# Side-chain changes in a minibinder against a Methanolobus transcriptional regulator

The target is a transcriptional regulator from Methanolobus sp., or possibly one domain of it: MQEEPLQKLNEKEYNVVKILQTIKVRRSHALVIVALAGRKELKSSEIEKVTGLCQPEVSNTMRDLRKMDWVSVQKDPFVEQKGRPHNLYKLKYPLKTIIKTLEKQILREQHENLKIIAKLKERT

The starting design is a 79-residue minibinder: MTEEEKEEEETEDMFDDALMEKEDEVMEAFEAKNGILGDILENDPELKKEYSKIFKEARKEFYAKYKAKAAERKAARKQ

Predicted starting complex, target first:
Amino acid sequence: MQEEPLQKLNEKEYNVVKILQTIKVRRSHALVIVALAGRKELKSSEIEKVTGLCQPEVSNTMRDLRKMDWVSVQKDPFVEQKGRPHNLYKLKYPLKTIIKTLEKQILREQHENLKIIAKLKERT
Amino acid sequence: MTEEEKEEEETEDMFDDALMEKEDEVMEAFEAKNGILGDILENDPELKKEYSKIFKEARKEFYAKYKAKAAERKAARKQ
Repeated sequence: MQEEPLQKLNEKEYNVVKILQTIKVRRSHALVIVALAGRKELKSSEIEKVTGLCQPEVSNTMRDLRKMDWVSVQKDPFVEQKGRPHNLYKLKYPLKTIIKTLEKQILREQHENLKIIAKLKERT
Repeated sequence: MTEEEKEEEETEDMFDDALMEKEDEVMEAFEAKNGILGDILENDPELKKEYSKIFKEARKEFYAKYKAKAAERKAARKQ
């Protein structure tokens, strides 16, 4: 079985990470989301290699993404090496769907901010 | 795949889920004491070092307990 070499994030991917950070997505979340969006299922150790995050950072990030329901976990059905089987992670949704969710969150936040402004206007 | 191989894979799958749950517990306990872990890991190098040590030690301990239980179950089946 031939596998493509596991590659770190490229320049285009890092640009997407930077954009996500400007709209308040934590860097560790952005790195993992972008890494998974461009690749098939990854083990936790492969996420470390692709993103440069350490194991505790990856574990915390995956916990967050599971709570958001943005990643799914599945077992590796073809384990050929001895040792503990590894969970495989993937995004539950295409990146464009995740971006739509972020857009909705931003619109809700702005709506709440507009309510605050409306209260200030009542005082005048 | 033999029935024994299927049982071993199912046991190891259950271990990985249990490890994930233990990791989540460690993360939640640390957050209860110190604040949001994502912020700490990004912005507080000293607490990040302390957390990383706690996290890795908890994983080692859990893994050691799993190996001990697997050895006990294997020995029991030989009797």

The site centers on a target helix carrying Gln55, Pro56, Glu57, Ser59, Asn60, Arg63, Asp64 and Arg66. The target also offers Arg26 and a loop running from Lys75 to Asn87. The binder meets this largely polar, arginine-rich surface with three helices.

All structures and binding outcomes here are computed, and no measured affinity backs them. Each mutant is built from and compared with the current lead, initially the starting design.

## 1. Y63V

Binder Tyr63, in helix 3, rests against target Arg84. Changing it to valine is computed to be neutral, so tyrosine stays. Val63 makes no lasting target contact, which suggests that this packing contributes little.

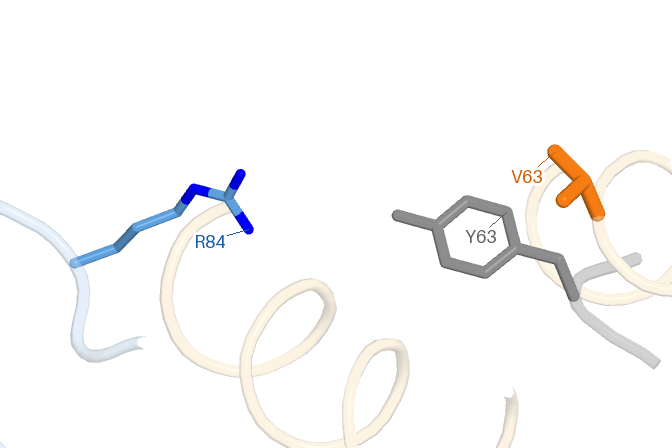
Y63V beside target Arg84, with the old side chain gray, the new one orange and the target blue. These views use one predicted model apiece and draw its polar contacts as dashes; the discussion ignores those that don't recur across predictions.

## 2. G38S

Binder Gly38, in helix 2, only grazes target Arg26 and Asn60. Serine is predicted to improve binding, and this mutant becomes the current lead. Ser38 lies against target Arg26 and hydrogen-bonds to Asn60 and Asp64. Its small hydroxyl group probably fills a polar gap that glycine leaves open, although helix 1 also gains contacts, including salt bridges to target Lys43.

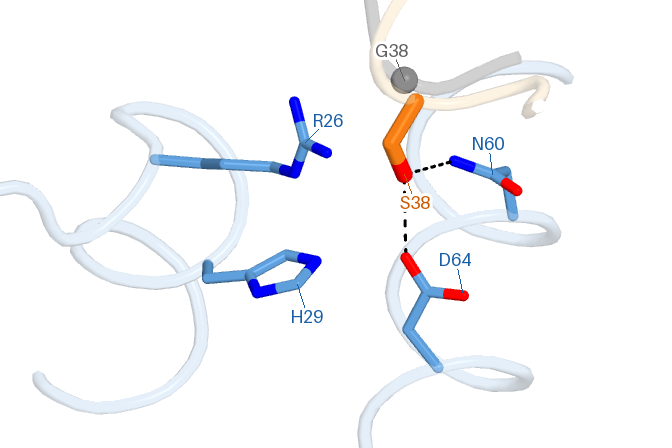
G38S among target Arg26, His29, Asn60 and Asp64.

## 3. D16A

In helix 1, binder Asp16 touches target Pro85 and hydrogen-bonds to His86 and Asn87. Alanine leaves predicted binding about the same and is not adopted. It still touches His86 and Asn87, without the hydrogen bonds. Those bonds may only just repay the cost of stripping water from a carboxylate.

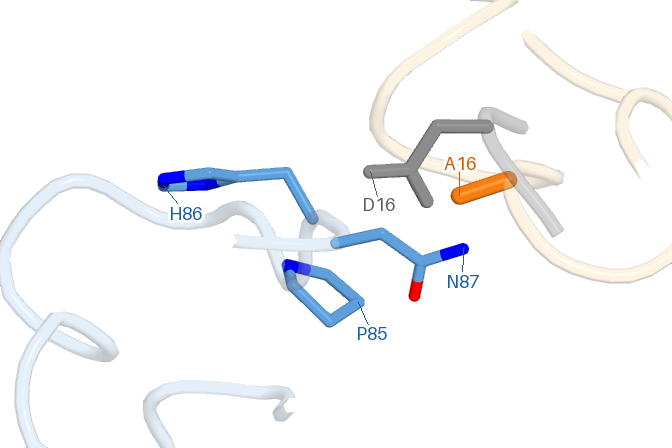
D16A beside target Pro85, His86 and Asn87.

## 4. D16T, D24W and F55M

Binder Asp16 bonds to the target loop, Asp24 forms a salt bridge with target Arg66, and Phe55 covers target Gln55, Pro56 and Ser59. Together the changes are computed to be strongly unfavorable and are dropped.

The binder shifts. Trp24 spreads over target Met62, Arg63, Arg66 and Tyr89 but cannot form the salt bridge, while Thr16 makes only glancing contacts and Met55 no steady ones. Any of these could contribute.

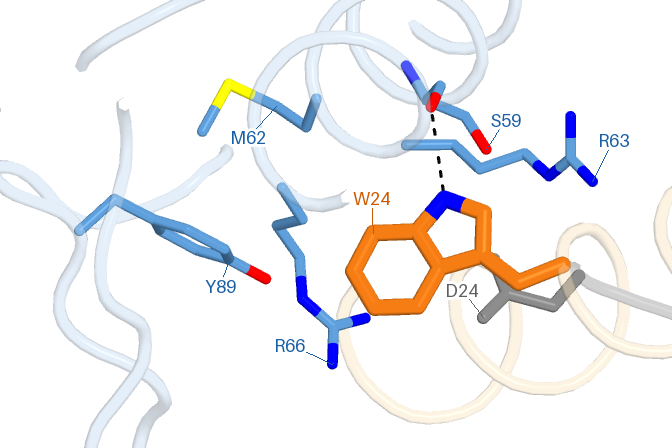
D24W among target Ser59, Met62, Arg63, Arg66 and Tyr89.

## 5. F55H

Here binder Phe55, the helix 3 ring over target Gln55, Pro56 and Ser59, changes alone. Histidine is predicted to impair binding severely. The binder docks differently, with His55 touching only Pro56. This patch seems to need a larger, less polar ring, and phenylalanine is retained.

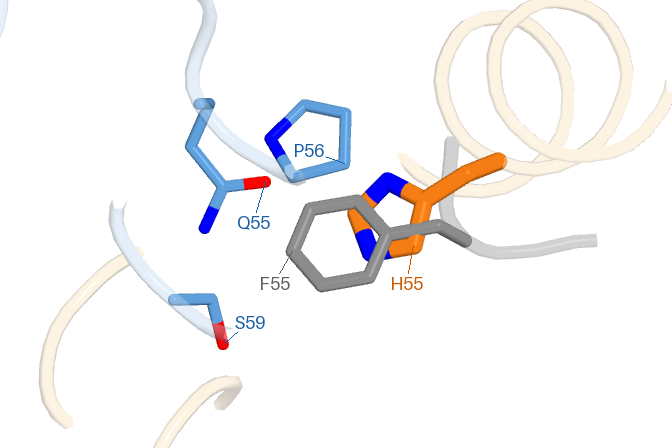
F55H against target Gln55, Pro56 and Ser59.

## 6. E31D

Binder Glu31, in helix 1, forms a salt bridge with target Arg63. Aspartate is computed to be highly unfavorable, so glutamate stays. No reliable bound arrangement emerges. Since aspartate keeps the charge but is one methylene shorter, reach is the likely problem.

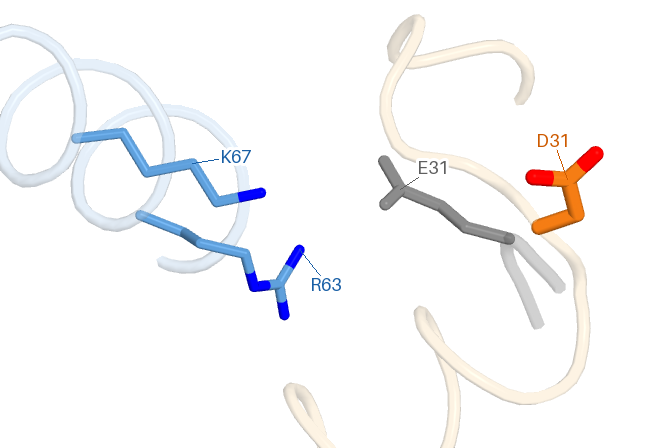
E31D near target Arg63 and Lys67.

## 7. D39E

In helix 2, binder Asp39 pairs with target Arg26. Lengthening it to glutamate is predicted to impair binding greatly and is rejected. The complex is too uncertain to read contacts from, but the longer chain may carry the charge out of position.

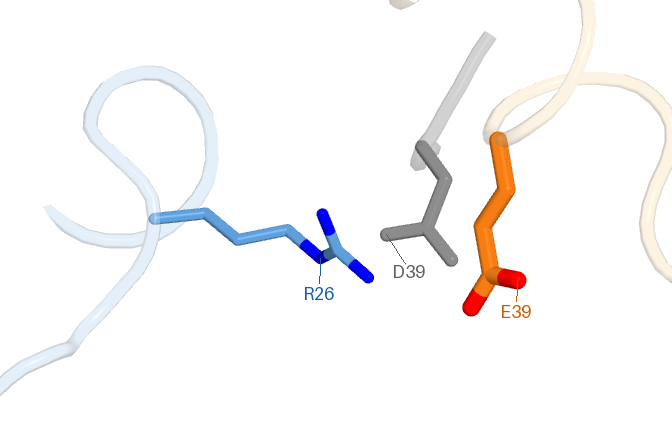
D39E overlaid on the current lead's pose, beside target Arg26.

## 8. E31Y

Tyrosine replaces binder Glu31, the partner of target Arg63. The change is computed to be very unfavorable and is discarded. The binder cannot be placed with confidence. Taken with E31D, this suggests that the position needs both a negative charge and glutamate's length.

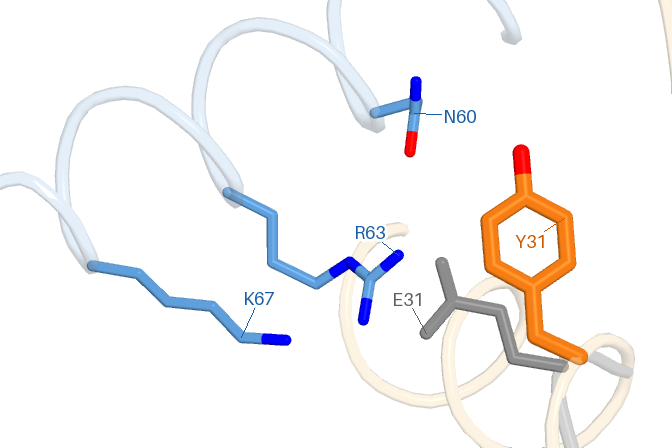
E31Y overlaid on the current lead's pose, near target Asn60, Arg63 and Lys67.

## 9. D13F, D39E and Y51I

Binder Asp13 contacts target Lys43 and Pro85, Asp39 pairs with target Arg26, and Tyr51 leans on target Pro56 and hydrogen-bonds to its backbone. The combination is predicted to impair binding sharply, and the current lead stands. There is no trustworthy complex to inspect. D39E alone could explain the loss, leaving the other changes unresolved.

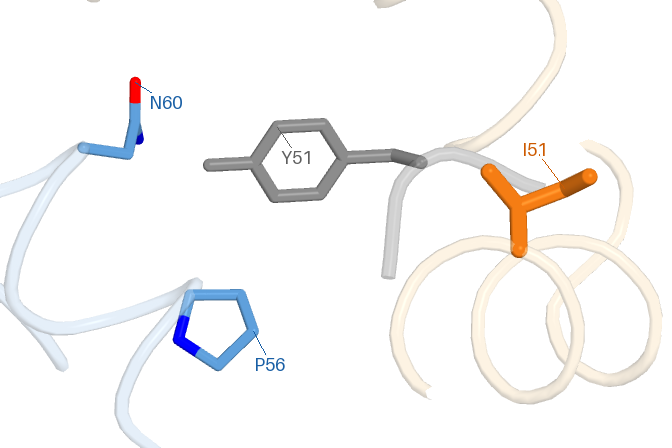
Y51I overlaid on the current lead's pose, near target Pro56 and Asn60.

## 10. S38N

Binder Ser38 sits against target Arg26 and hydrogen-bonds to Asn60 and Asp64. Asparagine is computed to be strongly unfavorable, so serine remains. The docking becomes uncertain. An amide can also form hydrogen bonds, but it may be too bulky for this space.

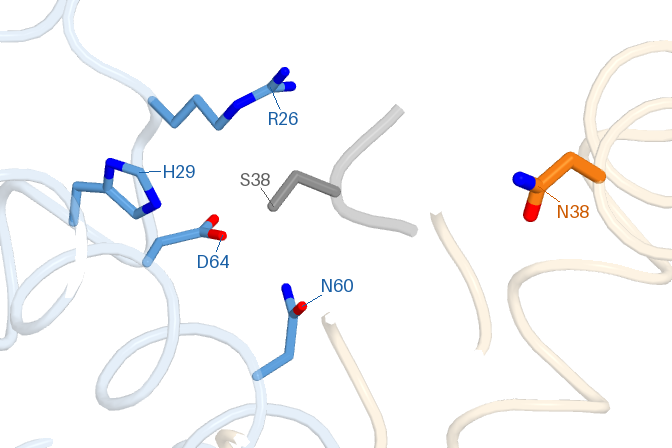
S38N overlaid on the current lead's pose, among target Arg26, His29, Asn60 and Asp64.

## 11. Y51F

This change removes the hydroxyl from binder Tyr51, in helix 3, which touches target Pro56 and bonds to its backbone. It is predicted to impair binding heavily and is not kept. No dependable binding mode is found. The lost hydrogen bond is a plausible cause, though it is absent from some modelled complexes that retain tyrosine.

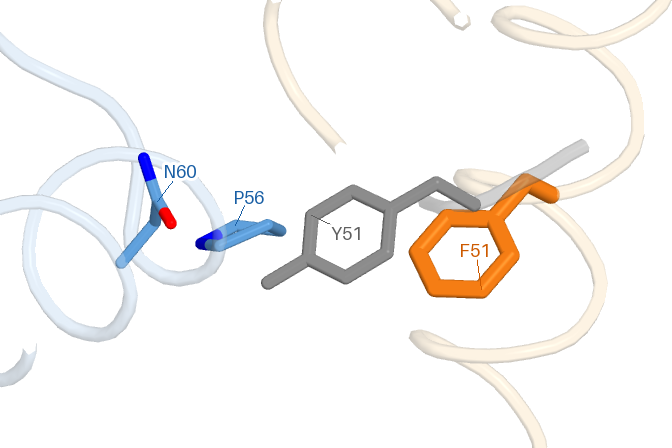
Y51F overlaid on the current lead's pose, near target Pro56 and Asn60.

## 12. S38D

Aspartate puts a charge at binder Ser38, between target Arg26, Asn60 and Asp64. This is computed to be unfavorable, and serine again stays. In a shifted complex, Asp38 gains a salt bridge to Arg26 and still bonds to Asn60, but lies close to the negative Asp64. Bulk and repulsion probably outweigh the new bridge, which may nonetheless explain why aspartate fares less badly than asparagine.

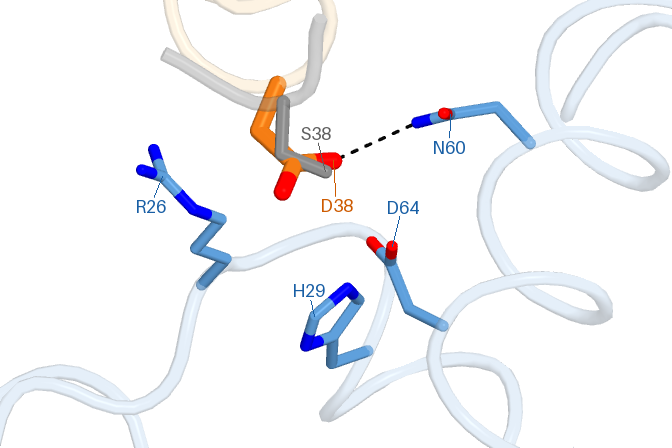
S38D among target Arg26, His29, Asn60 and Asp64.

## 13. M20D, E42W and F55H

Binder Met20 lies along target Arg66, Glu42 pairs with target Arg26, and Phe55 covers the patch around target Pro56. The mutant is computed to be highly unfavorable and is set aside. Its placement is unreliable. Because F55H is so damaging by itself, little can be inferred about the other positions.

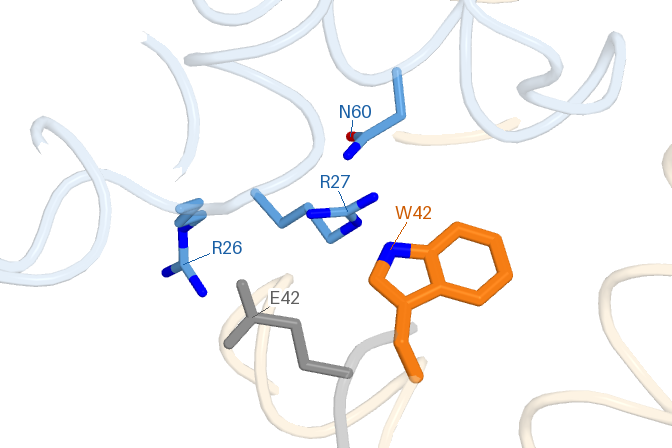
E42W overlaid on the current lead's pose, near target Arg26, Arg27 and Asn60.

## 14. D16A, M27A and F55K

Binder Asp16 bonds to target His86 and Asn87, Met27 in helix 1 spans target Ser59, Asn60 and Arg63, and Phe55 sits over target Pro56. These changes are predicted to impair binding severely, and the mutant is dropped. No credible complex results. A charged lysine in place of the nonpolar ring is a reasonable suspect, but it is not tested alone.

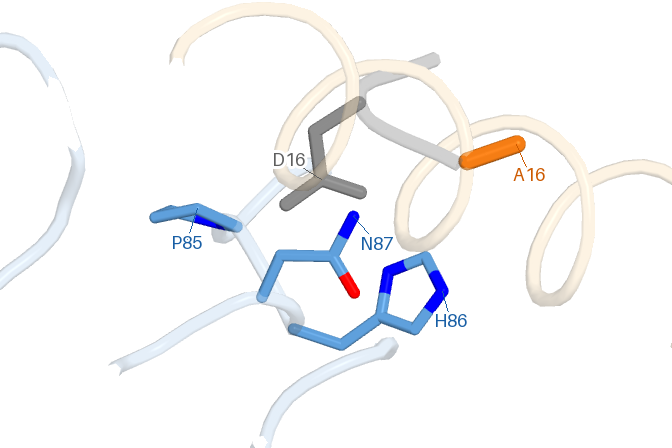
D16A overlaid on the current lead's pose, beside target Pro85, His86 and Asn87.

## 15. E12Q, D16A and M27A

Binder Glu12, in helix 1, has no stable partner, while Asp16 bonds to the target loop and Met27 spans target Ser59, Asn60 and Arg63. This set is computed to be favorable, and all three changes enter the current lead.

The binder shifts, with Gln12 meeting target Pro85, Ala16 touching target Pro85 and His86, and Ala27 keeping only target Arg63. Binder Phe15 also reaches Pro85, while the bridges to target Lys43 disappear. Helix 1 may sit better against the loop, but no single change can take the credit. Both alanines also appear in mutant 14, which strengthens the suspicion of F55K there.

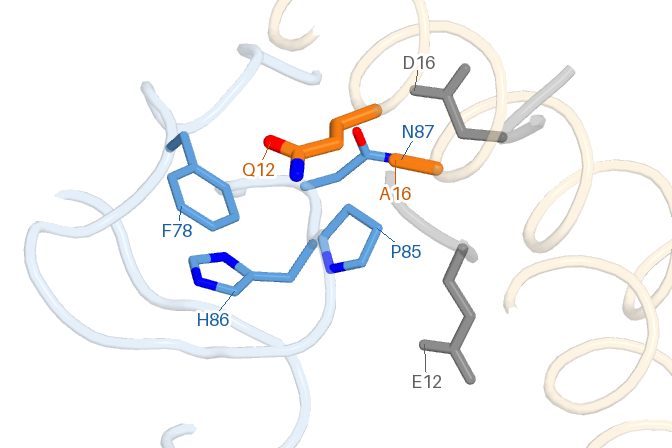
D16A and E12Q near target Phe78, Pro85, His86 and Asn87, with the old binder overlaid on the new pose.

## 16. D24E, L41N and F55A

Binder Asp24 contacts target Arg63 and Arg66, Leu41 in helix 2 rests on target Glu57 and Asn60, and Phe55 covers target Gln55, Pro56 and Ser59. The trio is predicted to impair binding greatly and is rejected.

Glu24 preserves the old contacts, but Asn41 retains only Glu57 and Ala55 only Pro56. Binder Ser38 also loses its bonds to target Asn60 and Asp64. Thinner packing on the target helix is the likely cause, though the changes cannot be separated.

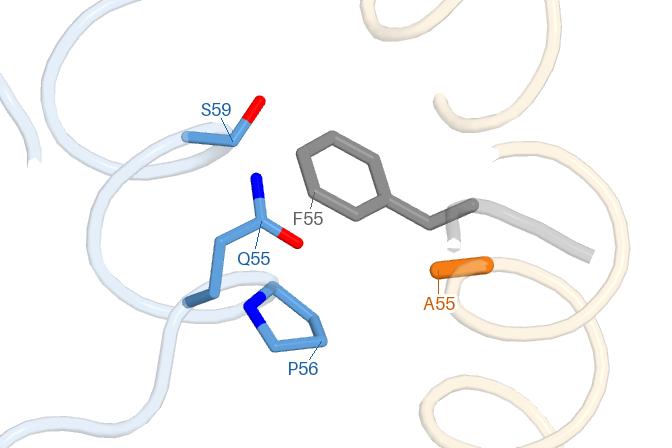
F55A against target Gln55, Pro56 and Ser59.

## 17. E9K

Binder Glu9, early in helix 1, just brushes target Pro77. Reversing its charge is predicted to improve binding, and lysine joins the current lead. Lys9 hydrogen-bonds to the backbone of target Asp76 and lies against Pro77 and Val79. Nearby, binder Glu8 gains contact with target Val79, and binder Gln12 with target Glu80. Lysine probably suits this loop by combining a long nonpolar stem with a hydrogen-bond donor at its tip.

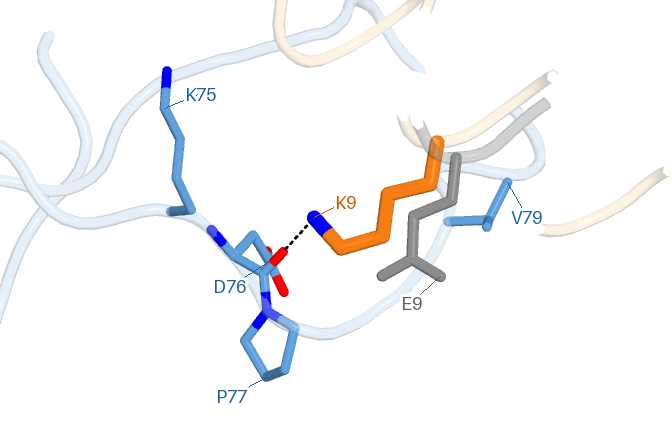
E9K beside target Lys75, Asp76, Pro77 and Val79.

## 18. A16V

Binder Ala16 now touches target His86. Valine is computed to make little difference, so alanine stays. Val16 also reaches target Pro85 and Asn87, but the added contact brings no evident benefit. As with D16A, the position appears tolerant.

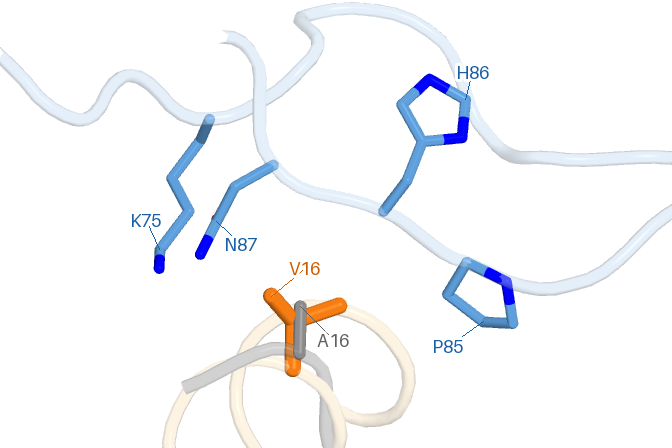
A16V near target Lys75, Pro85, His86 and Asn87.

## 19. F55Q

Glutamine replaces binder Phe55 over target Gln55, Pro56 and Ser59. The change is computed to be strongly unfavorable and is not carried forward. The bound position is left in doubt. A flexible polar chain presumably cannot replace the broad nonpolar face of the ring.

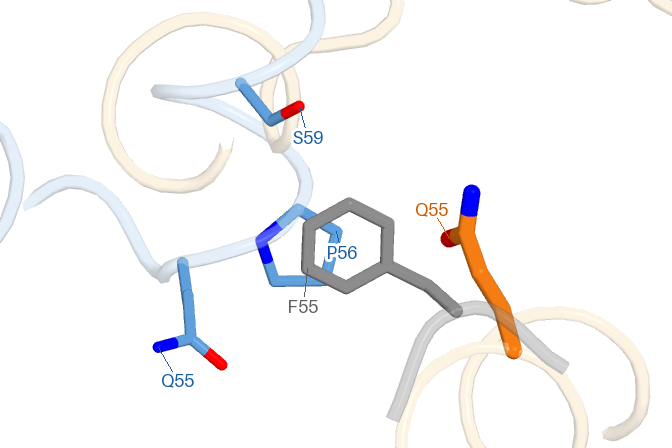
F55Q overlaid on the current lead's pose, against target Gln55, Pro56 and Ser59.

## The final design

The best design is mutant 17, which carries E9K, E12Q, D16A, M27A and G38S. It is predicted to bind far better than the start, and its interface is modelled with confidence.

Its sequence is: MTEEEKEEKETQDMFADALMEKEDEVAEAFEAKNGILSDILENDPELKKEYSKIFKEARKEFYAKYKAKAAERKAARKQ

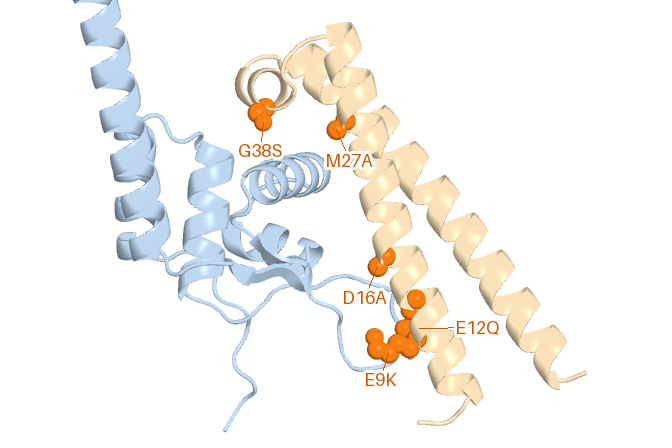
The final complex, with the target pale blue, the binder pale orange and side chains that differ from the start as orange spheres.

## What this target wants from a binder

Around target Pro56, the predictions favor the binder aromatics Phe55 and Tyr51, the latter with its hydroxyl intact. Every mutant that replaces either fares much worse. At binder position 38 they favor serine, small and uncharged, to link target Asn60 and Asp64.

Opposite the target's arginines, they favor acids of a particular length: binder Glu31 for Arg63 and binder Asp39 for Arg26. The final model also keeps salt bridges from binder Asp17, Asp24 and Glu42 and packing from Met20 and Leu41, though none is tested alone.

Along the target loop, the predictions favor binder Lys9, and they favor Gln12 and Ala16 as a group with Ala27. Binder positions 16 and 63 tolerate the single changes tried. The changes to avoid are polar or smaller residues at position 55, extra bulk or negative charge at 38, and seemingly conservative swaps at 31, 39 and 51, where one methylene or hydroxyl has a large effect on predicted binding.